The target is a clan AA aspartic protease from Thermoprotei, or possibly one domain of it. The site in question spans several strands and loops, including the Asp-Thr-Gly motif typical of these enzymes.

Target sequence: MAFHVGITFAEVEISGRRYRALVDTGFNGELVVSRRVAEEAGLRPFRTRERVLADGRVVKTGVAVAVVKINGEETEAFVEILDELPLDVLIGVYALERLGYVVDPRTGRLEKIGMYLI

The binder is a nanobody, numbered sequentially along its chain rather than by an antibody scheme.

Starting design: QVQLVESGGGLVQAGGSLRLSCAASGRTFSTIAMGWFRQAPGKEREFVAAIYVISSRTYYADSVKGRFTISRDNAKNTVYLQMNSLKPEDTAVYYCAASNSIFRLTSSSYYNYWGQGTQVTVSS

The two are predicted to dock like this:
Amino acid sequence: MAFHVGITFAEVEISGRRYRALVDTGFNGELVVSRRVAEEAGLRPFRTRERVLADGRVVKTGVAVAVVKINGEETEAFVEILDELPLDVLIGVYALERLGYVVDPRTGRLEKIGMYLI
Amino acid sequence: QVQLVESGGGLVQAGGSLRLSCAASGRTFSTIAMGWFRQAPGKEREFVAAIYVISSRTYYADSVKGRFTISRDNAKNTVYLQMNSLKPEDTAVYYCAASNSIFRLTSSSYYNYWGQGTQVTVSS
Repeated sequence: MAFHVGITFAEVEISGRRYRALVDTGFNGELVVSRRVAEEAGLRPFRTRERVLADGRVVKTGVAVAVVKINGEETEAFVEILDELPLDVLIGVYALERLGYVVDPRTGRLEKIGMYLI
Repeated sequence: QVQLVESGGGLVQAGGSLRLSCAASGRTFSTIAMGWFRQAPGKEREFVAAIYVISSRTYYADSVKGRFTISRDNAKNTVYLQMNSLKPEDTAVYYCAASNSIFRLTSSSYYNYWGQGTQVTVSS
């Protein structure tokens, strides 16, 4: 059977507004949003952070805190604002790990890490 | 597990064109970007081009900008590199690679999966 390149998404609600977030397991952070999404969600940055873009340029992101729901689970999270983001919302490894998620390699779905003991 | 298979390499005269293909297969969820790198004998592997899987956003090394075009066909899980106006200095093994991040795509260390490479030789 032929397989294909797939992309994992999660549902994210930011300050009451719903988005589909791209899961980026190589991003060491929590959430990143475009400027448009930041404006829609009313985000207010309180500091900046440096990030390295796809092309190697170093840029600054504004950093806000927001109440978010990730697959229905509510938490406060850092949300970075990046004008050059080519999509609406990105979720990184720190948010996934903090909430106990992994990407299931068979299905591409976010799954809670479980442990089974007898 | 991603499997990447390159094709389309060969011998071509300077000024000519080649189109490289990279077919992706296997369980590749969380692959977000695809890229091309090249390595000439005795040199380090260098970035050529990258493209996001879900958008048309592309990135090019300065040495190939305006001559090379990266593109994708998601229905075939295939990424292409159209190489025009080829020069002898473009001679190298070209590698396809896949990344699970949208960041740092010019660094080979940020790619998780690699193809076996295809030889491109440009004669004067």

Nothing here rests on experiment: every structure and outcome is a prediction. The starting design has no reliably predicted position on the target.

## Arg57 to isoleucine

What does R57I do in the binder's CDR2? The design ranks better than the start and becomes the best design so far. Ile57 rests against the target's Pro86, whose nonpolar ring plausibly suits a compact hydrocarbon better than a long, charged arginine.

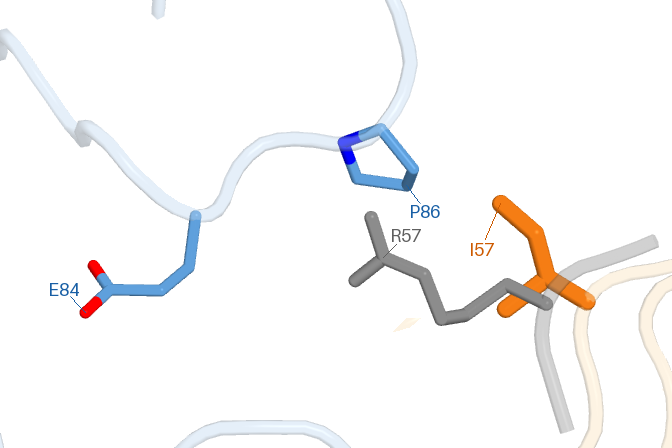
R57I near the target's Glu84 and Pro86, with the old side chain gray, the new one orange and target residues blue. Only one of the repeated predictions is pictured each time, with dashes for its possible hydrogen bonds; the text follows the consensus of the predictions, so the two can differ.

## Phe103 to glycine

How does F103G, in CDR3, compare? It ranks far worse and is dropped. The binder's Phe103 lies against the target's Phe27 and Leu82, whereas the glycine design has no dependable placement. Losing the ring probably empties a hydrophobic contact and loosens the loop.

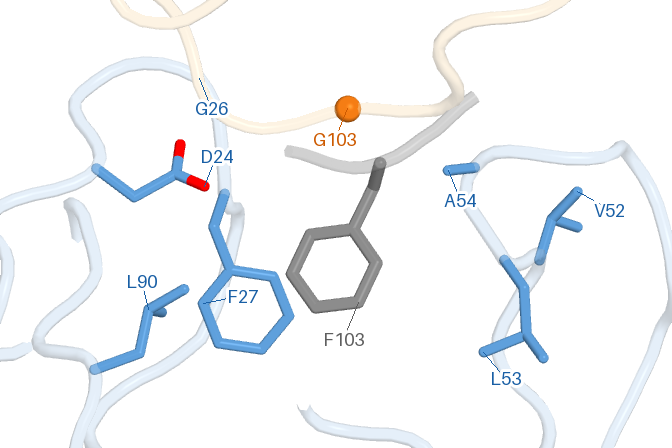
F103G overlaid on the earlier pose, with target residues including Phe27, Val52 and Leu90.

## Two threonines in CDR1

What happens with T28N and T31I together? The pair ranks better, and both carry forward. Asn28 keeps threonine's backbone hydrogen bond to the target's Gly6 and adds one to His4. Ile31 still touches the target's Val5 but loses its backbone bond to Gly6.

Nearby, the binder's Ala24 and Ser25 meet the target's Phe3 and its Gly26 bonds to His4, while its Phe29 leaves Arg106. Closer pairing with the target's N-terminus may explain the gain, though neither substitution can be credited alone.

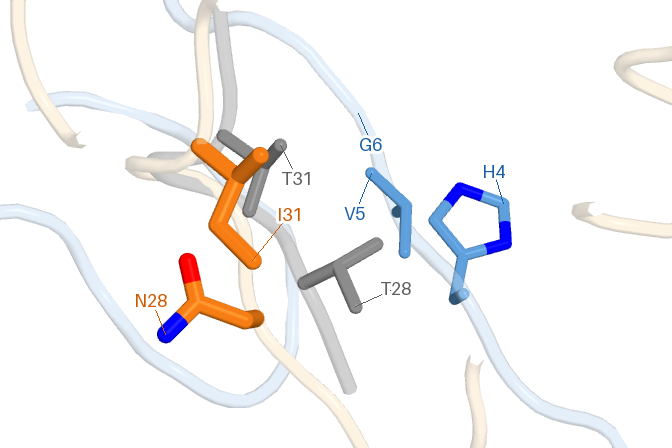
T28N and T31I beside the target's His4, Val5 and Gly6.

## Gly26 and Ser101

Where does combining G26V in CDR1 with S101K in CDR3 lead? To a far worse rank, so neither stays. The binder's Gly26 has a backbone bond to the target's His4, and Ser101 hydrogen-bonds to the target's Asp24 while touching its Gly26. With valine and lysine, the binder cannot be placed with confidence. Either larger side chain could crowd a close approach.

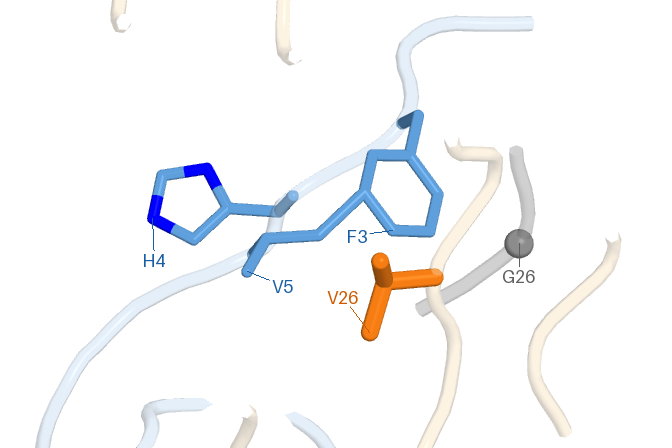
G26V superimposed on the earlier pose, near the target's Phe3, His4 and Val5.

## Ile31 and Tyr59

How do I31S in CDR1 and Y59H in CDR2 fare? Together they rank far worse and are discarded. Ile31 sits against the target's Val5, but serine only grazes Val5, Gly6 and Ile7. His59 keeps tyrosine's contacts with the target's Ala54 and Asp55.

The binder's Asn28 gains bonds to the target's Pro105 and Arg106, while its Ser25, Gly26 and Arg27 lose contacts. This rearrangement points toward the substitution at 31, without clearing histidine.

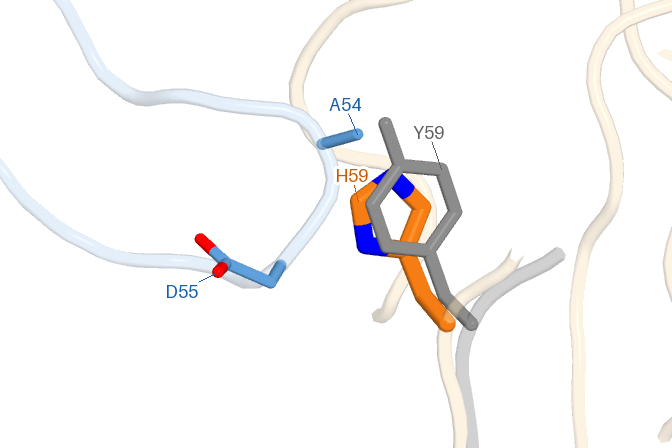
Y59H next to the target's Ala54 and Asp55.

## Tyr52 to methionine

What about Y52M, in CDR2? This design ranks better and takes over as the best so far. Both side chains touch the target's Pro86, and flexible methionine may fit it more easily. The contacts do not explain the gain, especially as the binder's Gly26 and Asn28 lose their backbone bonds to the target's His4.

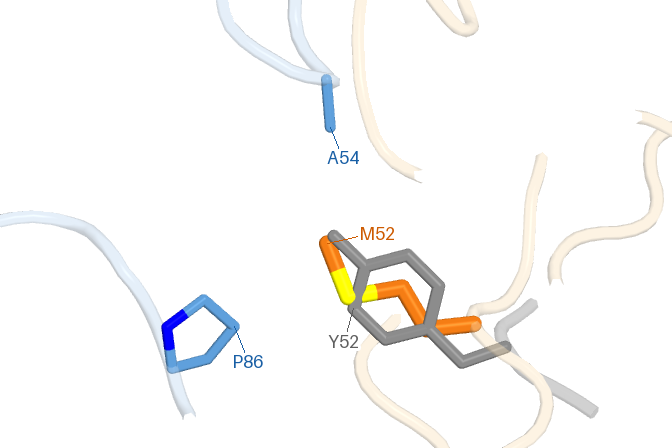
Y52M with the target's Ala54 and Pro86.

## Phe103 to arginine

What is the effect of F103R in CDR3? The rank is far worse, and phenylalanine stays. Its ring now contacts the target's Phe27, Leu82 and Leu90, while arginine yields no trustworthy pose. Taken with glycine, this suggests that the position needs bulk that is also nonpolar.

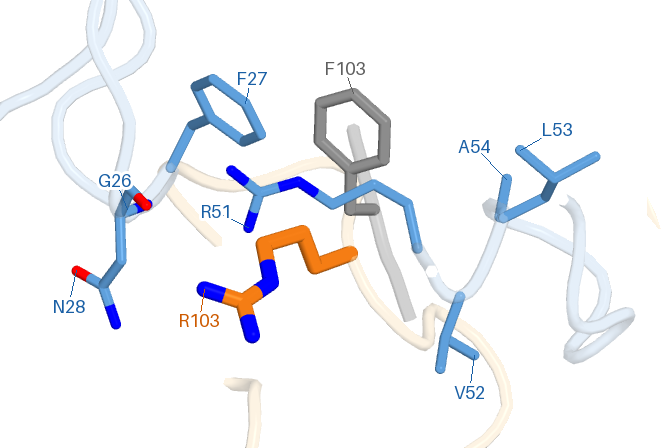
F103R laid over the earlier pose, with target residues including Phe27, Asn28 and Arg51.

## Arg104 to glutamine

How does the CDR3 substitution R104Q rank? About level with the best design so far, so it is not adopted. Both residues lean on the target's Val52 and form a backbone bond with Leu53. Neither interaction requires a positive charge, which may be why little changes.

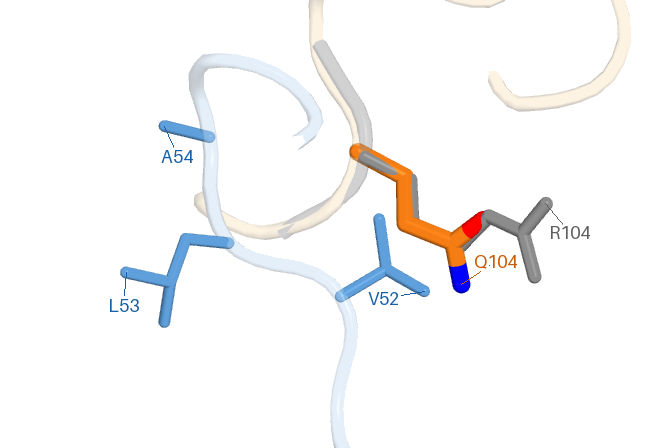
R104Q alongside the target's Val52, Leu53 and Ala54.

## Ile31 and Ile102

What comes of I31E in CDR1 plus I102F in CDR3? The design ranks far worse, and both isoleucines remain. Ile31 covers the target's Val5, and Ile102 touches Leu90 while its backbone bonds to Asp24. The new design has no convincing pose. A charge beside valine or an oversized ring near leucine could each be responsible.

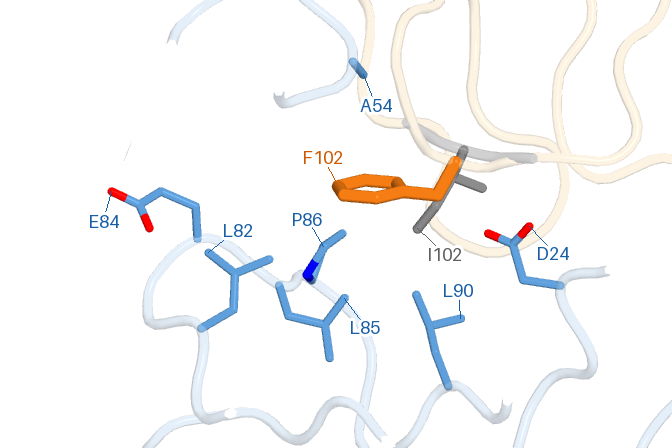
I102F among target residues including Asp24, Leu82 and Leu90.

## Leu105 to lysine

What does L105K do in CDR3? It ranks far worse and is set aside. Leu105 meets the target's Ala54 through both a backbone bond and nonpolar contact, but with lysine the binder's position becomes uncertain. Alanine's methyl group offers nothing to offset a charge, a likely reason for the drop.

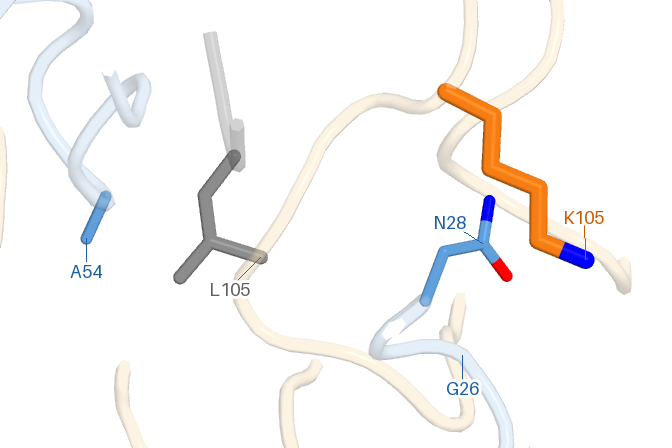
L105K overlaid on the earlier pose, near the target's Gly26, Asn28 and Ala54.

## Phe29 and Ser101

How does F29T in CDR1 do alongside S101N in CDR3? The combination ranks far worse and goes no further. The binder's Phe29 nestles against the target's Gly6, Pro105, Thr107 and Gly108, with a backbone bond to Thr8, and Ser101 bonds to Asp24. After the substitutions, no reliable pose emerges. Threonine may be too small for its place, asparagine too large, or both.

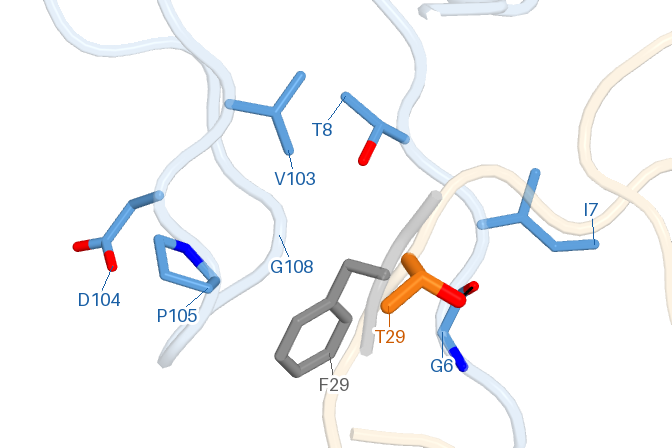
F29T with target residues including Gly6, Thr8, Pro105 and Gly108.

## Phe29 and Arg104

And F29T paired with R104Q? This also ranks far worse, leaving the best design so far unchanged. Thr29 only brushes the target's Gly6, Ile7 and Pro105, and Gln104 keeps arginine's contacts. A new bond from the binder's Asn100 to the target's Thr25 does not compensate. Since R104Q alone is roughly neutral, losing the aromatic ring at 29 is the likely cause.

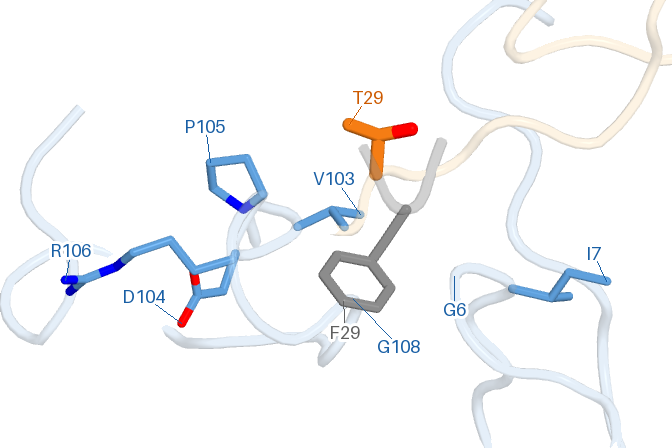
F29T near target residues including Gly6, Ile7 and Pro105.

## Thr106 to serine

What follows from T106S in CDR3? The design ranks far worse, so threonine is retained. Serine preserves the backbone bond to the target's Ala54 but loses contact with Asp55. Elsewhere, the binder's Phe29 touches the target's Arg106, its Asn74 meets Phe3, and its Asn77 loses a bond to Phe3. Threonine's methyl may steady the loop, though these contacts hardly explain so large a fall.

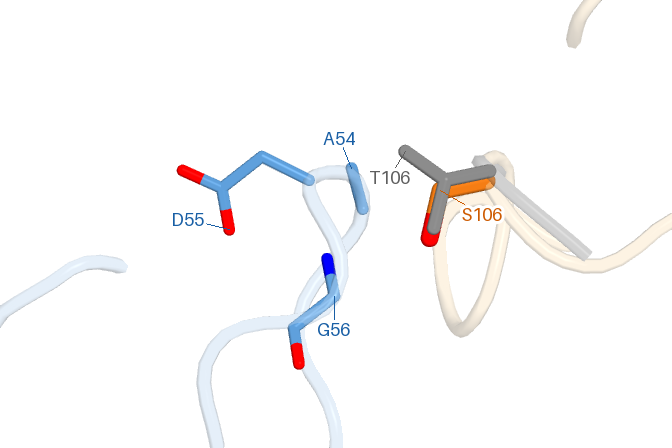
T106S beside the target's Ala54, Asp55 and Gly56.

## Ile32 and Ile54

How do I32P in CDR1 and I54V in CDR2 compare? The design ranks better, and both are kept. Ile32 lies against the target's Leu22 and Asp24, whereas proline only skims Ile7 and Leu22. Val54 holds on to the target's Ile7 and Phe9 but gives up Leu22.

Meanwhile, the binder's Ser30 and Ile31 gain backbone bonds to the target's Gly6, and Ser30 touches Thr25. Smaller side chains or proline's rigidity may let CDR1 settle closer, but the two effects cannot be separated.

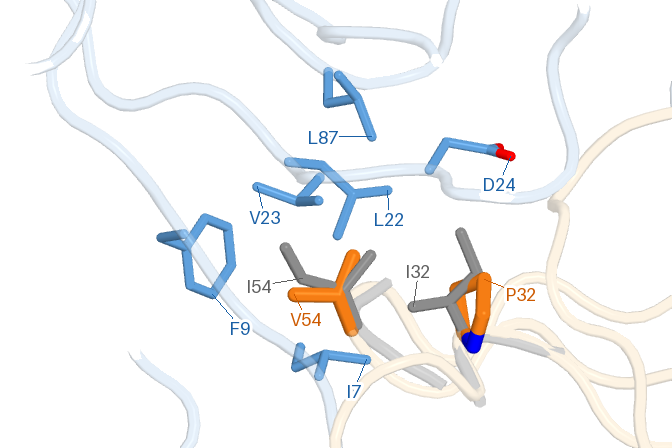
I54V and I32P with target residues including Ile7, Phe9, Leu22 and Asp24.

## Ser108 to proline

What does S108P do in CDR3? The rank is essentially unchanged, and serine stays. Neither residue makes lasting contact with the target, which fits the lack of effect.

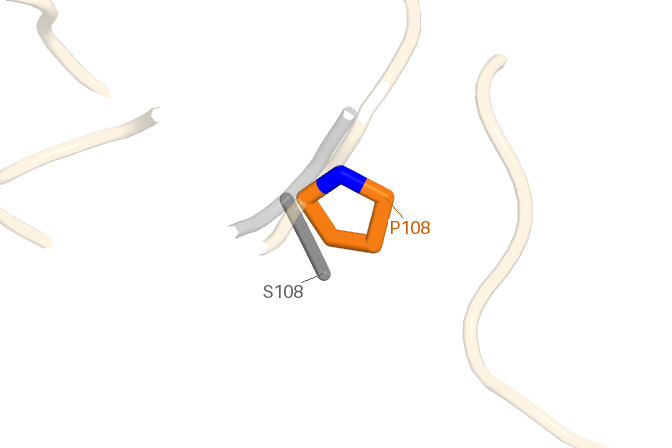
S108P, with no target residue close enough to be drawn.

## What the predictions favor

The best design overall carries T28N, T31I, I32P, Y52M, I54V and R57I. It ranks far better than the start, with a confidently predicted interface.

Final design: QVQLVESGGGLVQAGGSLRLSCAASGRNFSIPAMGWFRQAPGKEREFVAAIMVVSSITYYADSVKGRFTISRDNAKNTVYLQMNSLKPEDTAVYYCAASNSIFRLTSSSYYNYWGQGTQVTVSS

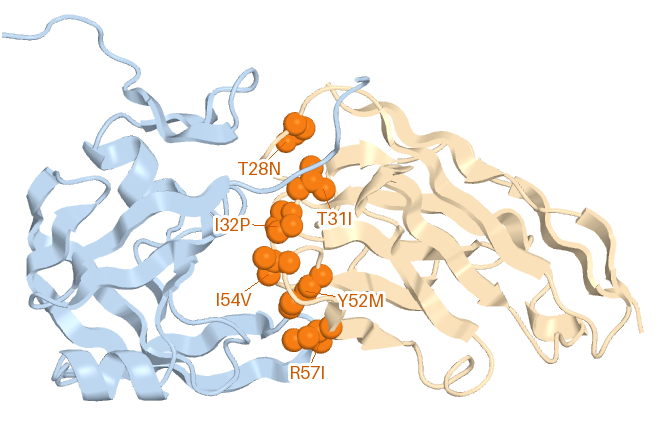
The final complex, with the target pale blue, the binder pale orange and side chains that differ from the start as orange spheres.

The predictions favor hydrophobic side chains set within runs of backbone hydrogen bonds. In the binder's CDR3, residues 100 to 106 follow the target's Asp24 to Phe27 and Val52 to Asp55. The clearest preferences are an aromatic ring at 103, leucine over lysine at 105, and threonine over serine at 106. Ser101 and Ile102 also look worth keeping, although they are only changed in pairs. Position 104 tolerates glutamine, and 108 tolerates proline.

In CDR1, the models favor backbone pairing with the target's Gly6 and Thr8, phenylalanine at 29 against Pro105, and probably a nonpolar residue at 31 against Val5. CDR2 does best with moderately sized hydrophobic side chains: Met52 and Ile57 on the target's Pro86, and Val54, introduced together with Pro32, on Ile7 and Phe9.

The predictions argue against shrinking the binder's Phe29 or Phe103, placing charges on these nonpolar patches, and, less certainly, adding bulk where its backbone runs close to the target.